# Designing a minibinder against the ribonuclease VapC

The surface this binder covers on VapC, a ribonuclease from a Deltaproteobacteria bacterium, spans several strands, the ends of nearby helices and a long N-terminal loop. It mixes nonpolar side chains with charged groups and exposed backbone. All structures and binding effects here are inferred by computation, not observed.

Target sequence: MLRAPFARRVGADAVVDASVWVSRLVPSDVNHKATVDWFERRGEEGSLLVAPAVMRPEVSGAIARRTRDRKLARRAIERLLRLSTLRIVTVDWRLAEHAASLAADLRLRGADATYVAVADRLHLPLVTWDREQRERAKEAVRTVTAT

Starting binder, 72 residues: MRFPFDKDDQKEFLRLLRELAELVRRGEEGSPRAREIIAALRAIMRRNGYIDGDAESAYDYIEIYLRRLLEQ

Backbone model:
């Protein structure tokens, strides 16, 4: 059964990179304010925010490293996972194969390439604060920042 | 909208998505026909390696693709 009634409303559905999730969850992040504003606008639109399953360990680890507080990292991830517009997709064999090809072709880190593969598969833009990811991924998908 | 499926599967997948979109516009997404279409879309995705078994991701993919079609 589908989770929610299909909305006919046009939104800015997007694949959201770990850098954007971390920026939202870490108040000291240089992009925090812009990211919070971006999430508010996406929420007002009812936009779906998509990420591969690897987002969970990637974001949890980044928060723990930045805050030096593993309990805070766990709580932050738990709150994030309750977001009703979040869609986390599994990394099936085909997606992993595509991500591996992108990683080699575009010289991306494995996790970064997985986000690009999801964006490509879903025909959605990739939202990221990571300049290197944006520059390298624009050959495969539309890339933007959270502005 | 293109999918990395074989040609017949790509054509059928898009045709079914368009029919499902029309059912949604009429408020019939809960109908027996809509359920048949969702099952067929899932089968196509599965045989093309998009999902593992009964993964919840199948419904997420269909939802996202439908939103892309209804955007038009």
């Amino acid at each position: 059964m589908l989770r929610a009634p299909f909305a006919r409303r046009v939104g800015a559905d997007a694949v959201v990179d770990a850098s954007v999730w971390v920026s939202r969850l870490v108040p000291s992040d240089v992009n925090h304010k812009a990211t919070v504003d971006w999430f508010e606008r996406r929420g007002e639109e009812g936009s779906l925010l998509v990420a591969p399953a690897v987002m969970r360990p990637e974001v949890s680890g980044a928060i723990a490293r930045r805050t030096r507080d593993r309990k805070l990292a766990r709580r932050a991830i738990e709150r994030l996972l309750r977001l009703s517009t979040l869609r986390i997709v599994t990394v099936d064999w085909r997606l992993a194969e595509h991500a591996a090809s992108l990683a080699a072709d575009l010289r991306l880190r494995g996790a970064d390439a997985t986000y690009v593969a999801v964006a490509d598969r879903l025909h959605l833009p990739l939202v990221t604060w990571d300049r290197e990811q944006r520059e390298r991924a624009k050959e495969a998908v539309r890339t933007v920042t959270a502005t | 909208m293109r999918f990395p499926f074989d040609k017949d599967d790509q054509k059928e997948f898009l045709r079914l998505l368009r029919e499902l979109a029309e059912l949604v516009r009429r408020g019939e997404e809960g109908s027996p026909r809509a359920r048949e279409i969702i099952a067929a879309l899932r089968a196509i995705m599965r045989r093309n390696g998009y999902i593992d078994g009964d993964a919840e991701s199948a419904y997420d993919y269909i939802e996202i693709y439908l939103r892309r079609l209804l955007e038009q």

Each trial swaps binder residues in the reference, the best design so far, and is compared with it.

## Trial 1

How does Arg25→Tyr + Asn48→Met + Tyr50→Glu + Arg67→Tyr fare?

Result: A large predicted loss. In binder helix 3, Tyr67 still packs against target Leu48 but cannot keep arginine's salt bridge to target Asp13. Glu50 trades packing on target Arg121 for a backbone hydrogen bond, and the binder shifts. Positions 25 and 48 make little contact.

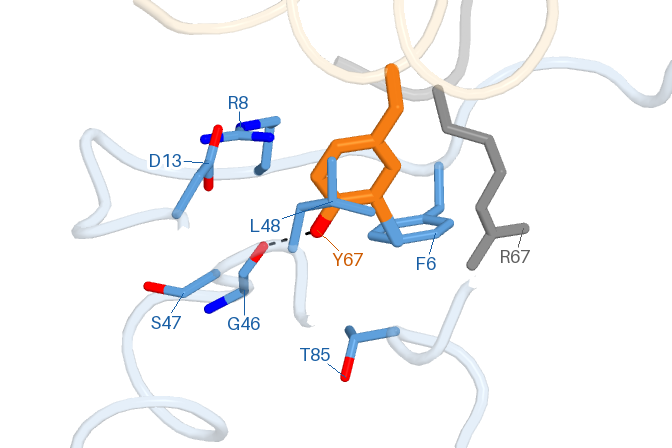
Arg67→Tyr near target Asp13, Gly46 and Leu48, with the old binder laid onto the new pose (old side chain gray, new orange, target blue). The close-ups each come from a single predicted structure, whose polar contacts are dashed; only those that persist from model to model count as bonds in the text.

## Trial 2

What does Ser57→Thr + Glu71→Ala do?

Result: It is predicted to bind better and becomes the reference. In helix 3, Thr57 keeps serine's hydrogen bonds to target Thr90 and adds packing against target Val89, plausibly through its extra methyl group. Ala71 only grazes target Val10, which binder Arg67 now contacts. Either swap could contribute.

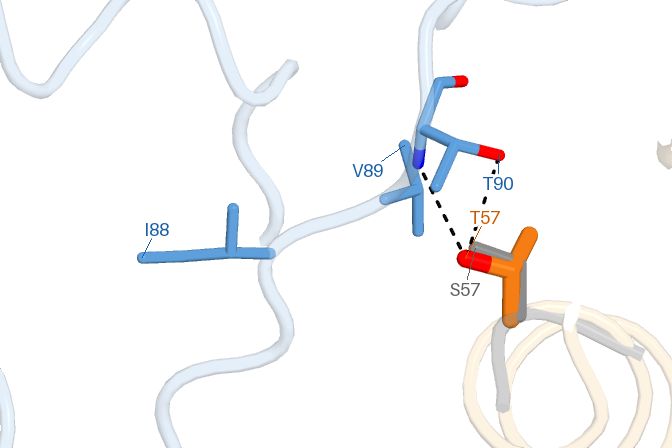
Ser57→Thr beside target Val89 and Thr90.

## Trial 3

What follows from Ile64→Arg + Tyr65→Arg?

Result: The variant is far less likely to bind, by the model, which cannot place it reliably. In the reference, these helix 3 residues cover target Leu122, His123 and Leu124. Positive charges probably suit this largely nonpolar patch poorly.

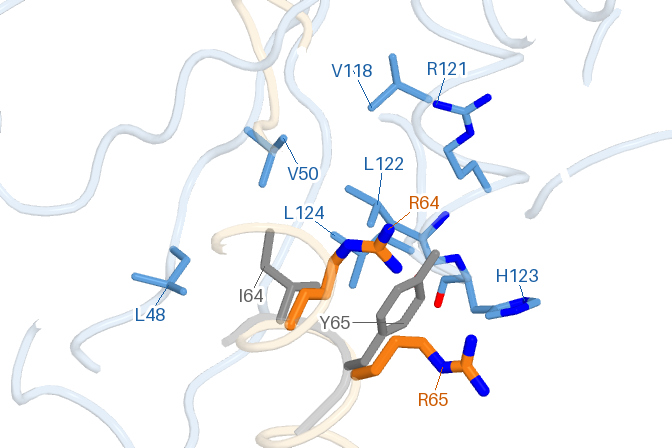
Ile64→Arg + Tyr65→Arg laid onto the earlier pose, near target Leu122, His123 and Leu124.

## Trial 4

How does Ile51→Lys + Glu56→Val compare?

Result: It comes out far behind in the prediction. Val56, in helix 3, has no charge to maintain glutamate's salt bridge with target Arg3, a possible cause. Loop residue 51 loses its faint contact with target Asp92.

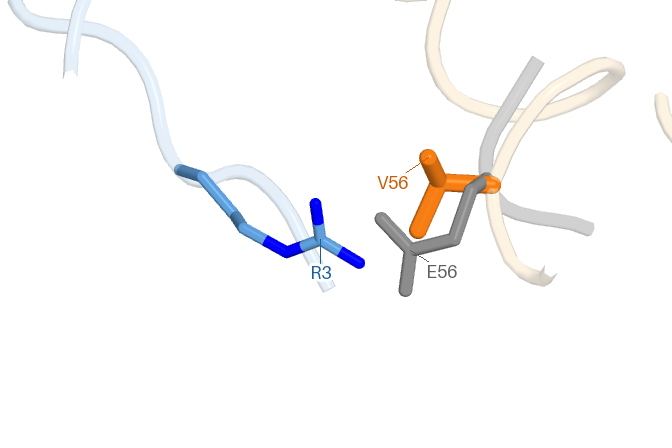
Glu56→Val near target Arg3.

## Trial 5

What happens with Asp52→Asn + Tyr65→His?

Result: A large predicted loss, with no dependable pose. Binder Asp52 only brushes the target, whereas Tyr65 hydrogen-bonds to the backbone of target Arg121 and covers target Leu122 and His123. The shorter histidine may be unable to do both jobs.

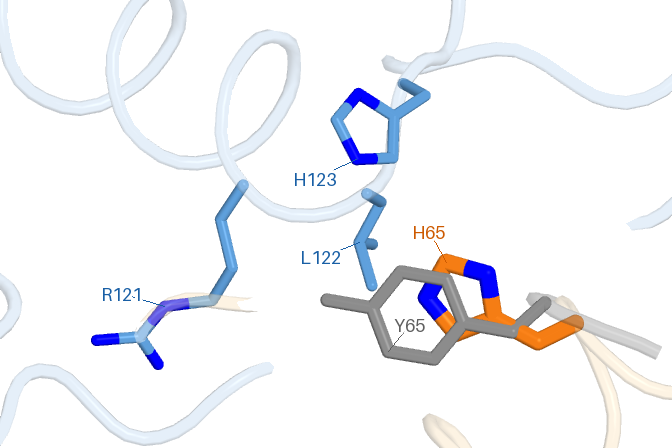
Tyr65→His near target Arg121, Leu122 and His123.

## Trial 6

Where does Ile38→Leu + Tyr59→Met land?

Result: About level in the prediction, so the reference stays. Leu38, in helix 2, rests on target Leu2 as isoleucine does, while position 59 moves from target Leu2 to Met1. The target's N-terminus seems to accept various nonpolar partners.

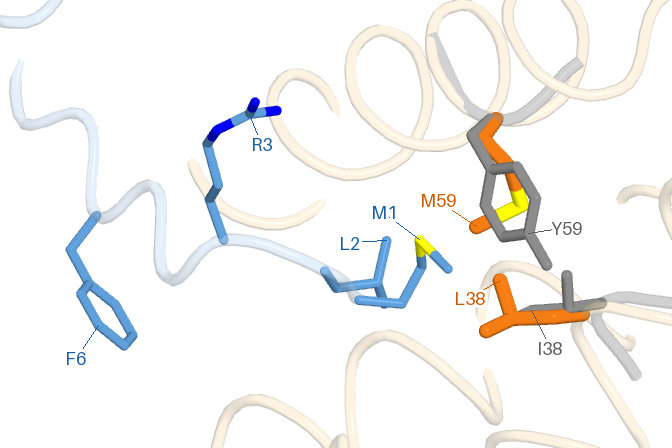
Tyr59→Met + Ile38→Leu beside target Met1 and Leu2.

## Trial 7

What is the effect of Asp60→Ser + Glu63→Asp?

Result: It is predicted to bind worse. Both helix 3 positions lose their salt bridges to target Arg87; position 60 also loses target Arg3, and position 63 its packing on target Phe6 and Leu48. Asp63 retains the charge but apparently lacks the reach.

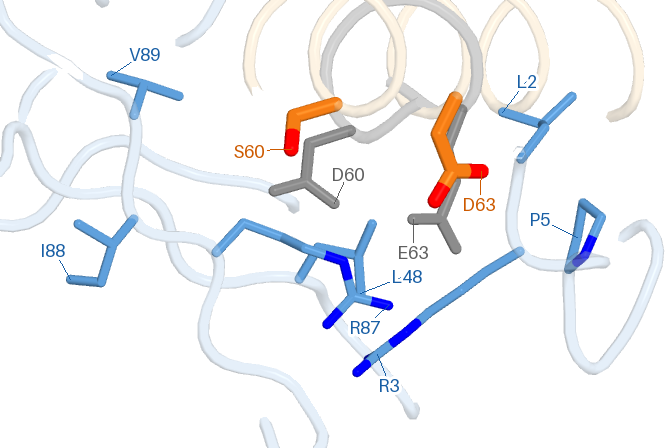
Glu63→Asp + Asp60→Ser near target Arg3, Leu48 and Arg87.

## Trial 8

How does Ile51→Thr + Thr57→Ile + Tyr61→Phe + Tyr65→Leu perform?

Result: It falls far behind in the prediction, and its placement is uncertain. The helix 3 swaps all remove hydroxyl groups, from residues that hydrogen-bond to target Thr90 (position 57) and Arg121 (61 and 65). Nonpolar bulk alone may not locate the helix.

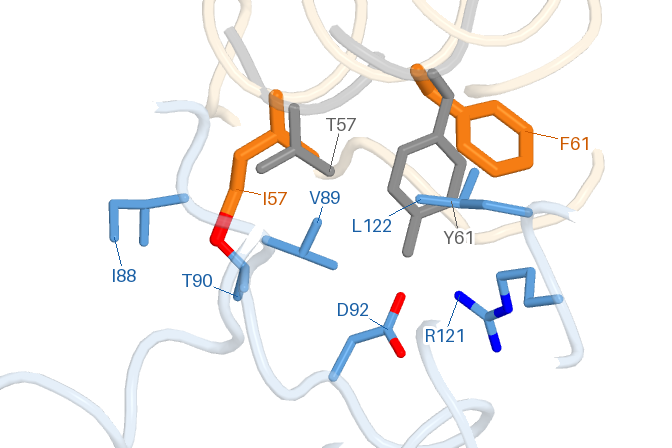
Tyr61→Phe + Thr57→Ile near target Val89, Thr90 and Arg121.

## Trial 9

What comes of Glu29→Val + Thr57→Val + Ile62→Ala + Arg68→Lys?

Result: It is much less likely to bind, by the model, and has no trustworthy pose. Val57 mimics threonine's shape without its hydroxyl, and Lys68 replaces an arginine bonded to the backbone of target His123. Positions 29 and 62 contribute little contact, though Ala62 might loosen the binder's own core.

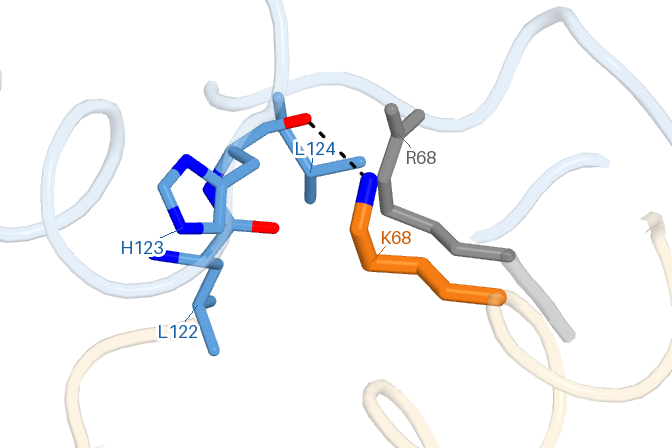
Arg68→Lys near target Leu122, His123 and Leu124.

## Trial 10

What does Ile51→Phe + Tyr65→Leu bring?

Result: It is predicted to bind far worse. Phe51 gains packing and a backbone hydrogen bond with target Asp92. Leu65 still meets target Leu122 but loses His123 and the bond to Arg121's backbone. Binder Tyr50 and Tyr61 also lose their hydrogen bonds to target Arg121, suggesting an interdependent network.

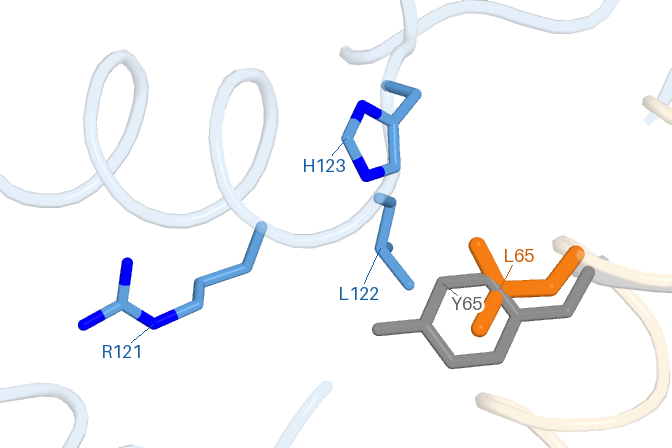
Tyr65→Leu beside target Arg121, Leu122 and His123.

## Trial 11

How does Arg2→Ser + Thr57→Ile turn out?

Result: A predicted loss. In the binder's opening loop, Ser2 preserves the backbone hydrogen bond to target His123. Ile57 touches target Thr90 but no longer hydrogen-bonds to it or packs on Val89, making it the likelier cause.

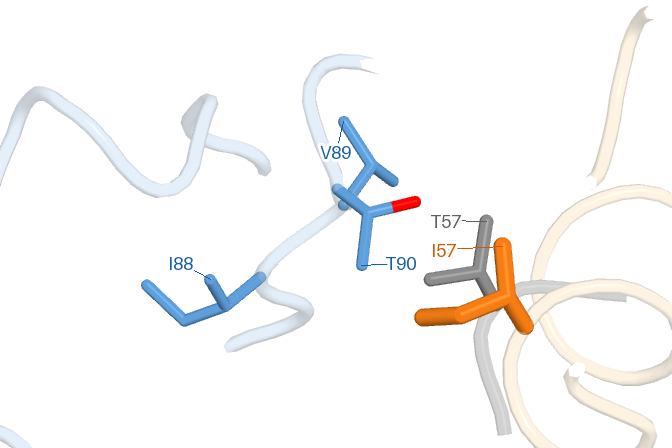
Thr57→Ile beside target Val89 and Thr90.

## Trial 12

What about Glu29→Asp + Thr57→Gln + Tyr59→Trp + Arg67→Phe?

Result: It comes out well behind in the prediction, a large loss. Gln57 leaves target Thr90 for Asp92, and Phe67 gives up the bonds to target Asp13 and Gly46. Trp59 adds contact with target Met1, which Asp29 skims. As in trial 1, an aromatic ring at 67 accompanies a shifted pose.

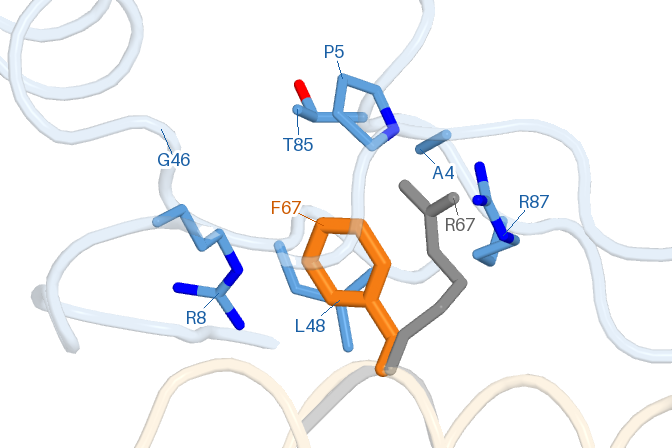
Arg67→Phe near target Ala4, Arg8 and Leu48, with the old binder laid onto the new pose.

## Trial 13

What changes with Arg2→Lys + Tyr61→His?

Result: The design is less likely to bind, by the model. Lys2 keeps the backbone bond to target His123. His61 holds on to target Arg121 and Leu122 but misses Val89, so tyrosine's longer span probably matters.

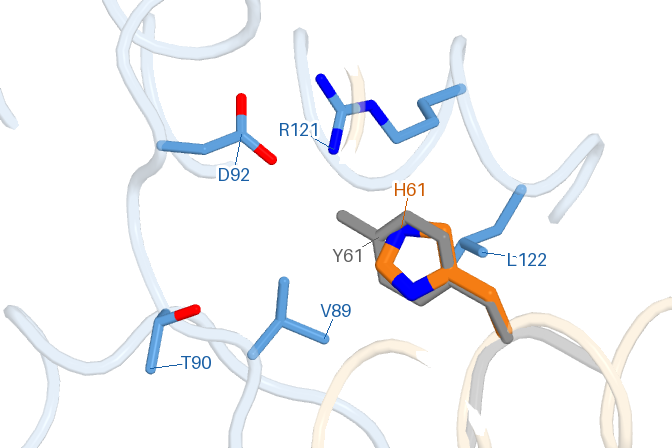
Tyr61→His near target Val89, Arg121 and Leu122.

## Trial 14

How does Ile38→Val + Tyr65→Ile measure up?

Result: It is predicted to bind worse. Val38 still meets target Leu2, but Ile65 hardly reaches target Leu122 and forms no bond to Arg121. Binder Arg2 moves from target His123 to Asp120 and Arg121, apparently without making up the difference.

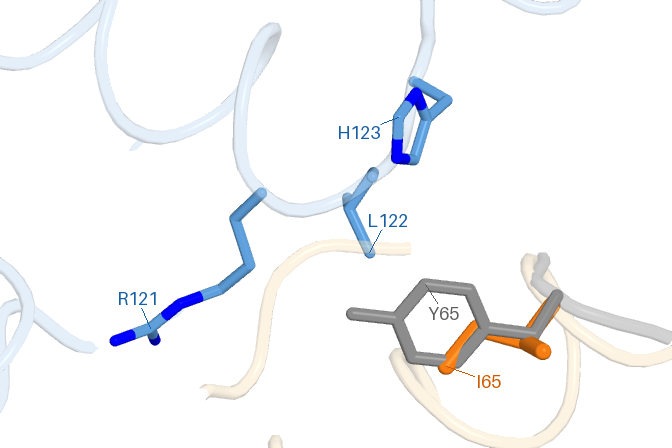
Tyr65→Ile near target Arg121, Leu122 and His123.

## Trial 15

What follows from Tyr50→Met + Asp60→Ile?

Result: A predicted gain, and this becomes the reference. Ile60 surrenders salt bridges to target Arg3 and Arg87 but packs against both Arg87 and Val89; an arginine's hydrocarbon stem can be a nonpolar partner. Met50 keeps its backbone bond to target Arg121, and binder Asp52 gains hydrogen bonds with target Asp92 and Trp93. Neither swap can be credited alone.

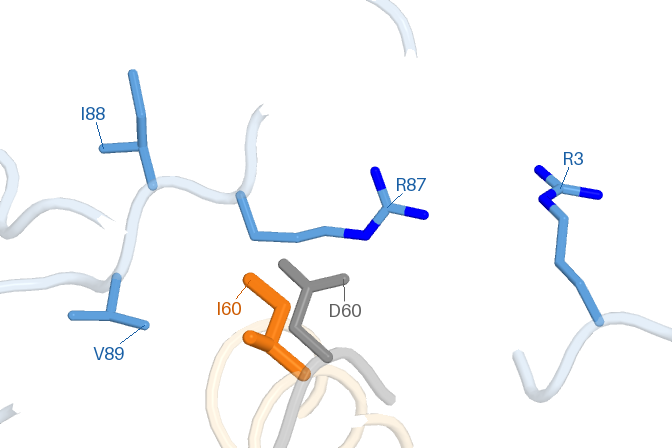
Asp60→Ile near target Arg3, Arg87 and Val89.

## Trial 16

How does Ile64→Pro + Arg68→Leu + Leu70→Ile + Ala71→Val fare?

Result: It is predicted to bind much worse, with no reliable placement. Proline likely disrupts helix 3 just where Ile64 nestles among target Leu48, Val50, Leu122 and Leu124. Leu68 also lacks a side-chain donor for target His123. The other swaps alter residues facing target Phe6 and Val10.

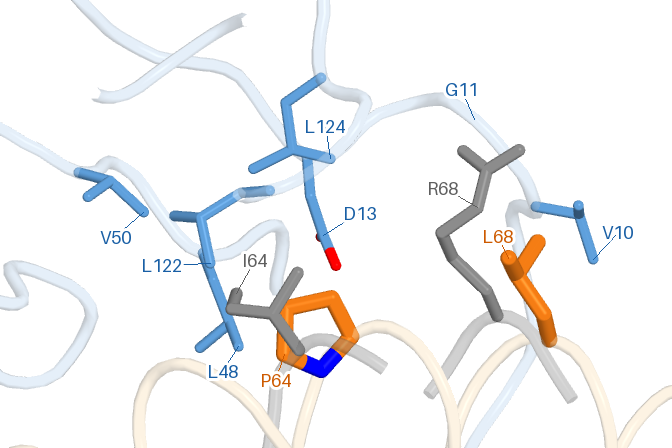
Ile64→Pro + Arg68→Leu near target Leu48, Val50, Leu122 and Leu124.

## Trial 17

What does Phe3→Arg + Ala71→Phe do?

Result: It comes out behind in the prediction. Phe71, near the end of helix 3, adds packing on target Phe6, but binder Glu63 loses that contact. Binder positions 2 and 3 both let go of target His123, so the opening loop may be disturbed.

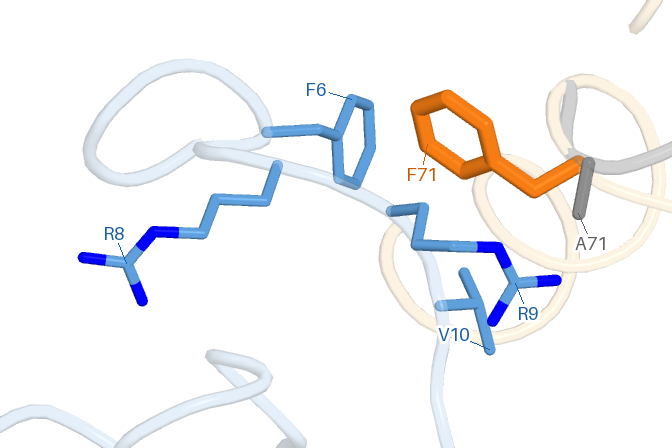
Ala71→Phe beside target Phe6 and Val10.

## Trial 18

Where does Asp6→Glu + Ile51→Val + Asp52→Gly + Arg68→Gln land?

Result: It is more likely to bind, by the model, and becomes the reference. Gly52 removes a negative charge beside target Asp92, possibly easing repulsion, though a salt bridge to target Arg94 goes too. Val51 takes over the backbone bond to Asp92. Gln68 bonds to the backbone of target Leu122 instead of His123, and Glu6 makes no lasting contact. The individual contributions are unresolved.

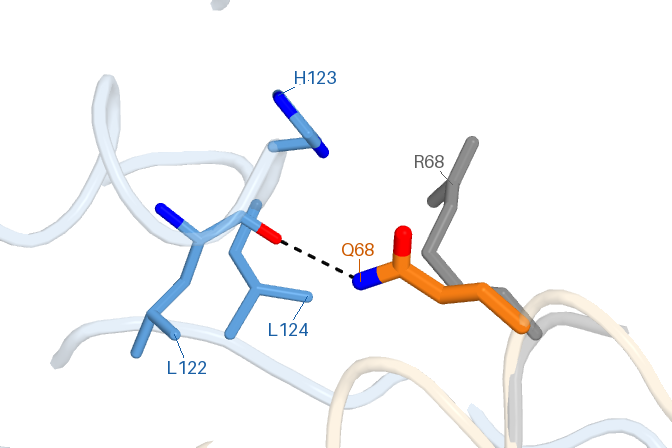
Arg68→Gln beside target Leu122 and His123.

## Trial 19

What happens with Ile60→Asn + Leu66→Val?

Result: Essentially no predicted change, so the reference stands. Asn60 trades packing on target Val89 for hydrogen bonds to target Arg3 and the backbone of Ile88, so this position apparently need not be nonpolar. Val66 still contacts target Phe6.

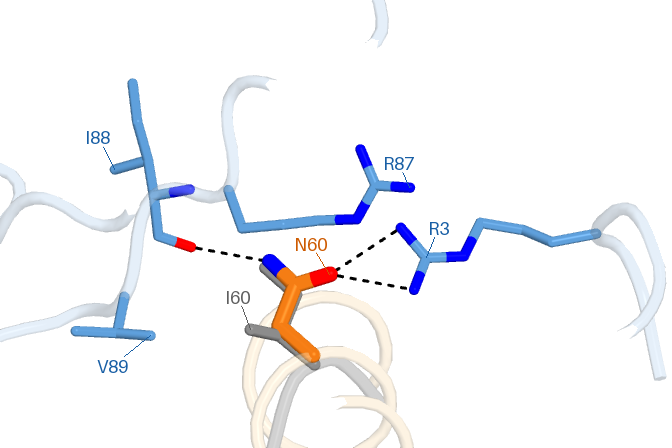
Ile60→Asn near target Arg3, Arg87 and Ile88.

## The final design

The best design comes from trial 18 and carries Asp6→Glu + Tyr50→Met + Ile51→Val + Asp52→Gly + Ser57→Thr + Asp60→Ile + Arg68→Gln + Glu71→Ala. It is predicted to bind far better than the start, with a confidently modelled interface.

Final sequence: MRFPFEKDDQKEFLRLLRELAELVRRGEEGSPRAREIIAALRAIMRRNGMVGGDAETAYIYIEIYLRQLLAQ

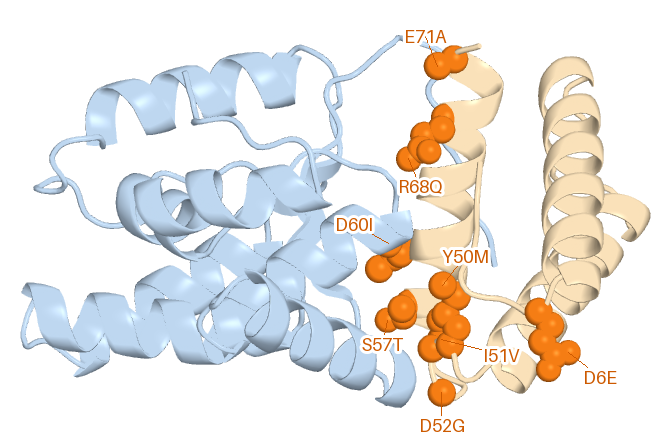
The final complex, target pale blue and binder pale orange, with side chains that differ from the start as orange spheres.

## What this target wants

Binder helix 3 carries most of the interface. Although no swap is tested alone, the predictions favor a small hydroxyl-bearing residue at 57, preferably threonine, for target Val89 and Thr90. They favor tyrosines at 61 and 65, combining packing on target Leu122 with hydrogen bonds to Arg121, and nonpolar Ile64 against the target's leucines.

Around that core, they favor Glu56, Glu63 and Arg67 opposite target Arg3, Arg87 and Asp13, respectively. Position 60 accepts isoleucine or asparagine, and glutamine works at 68. Nonpolar residues at 38, 59 and 66 can vary somewhat against the target's N-terminal loop, and Val51 with Gly52 appears to suit target Asp92.

The predictions argue against losing the hydroxyl at 57, replacing either central tyrosine, shortening Glu63, placing charge or proline at 64, and putting an aromatic ring at 67.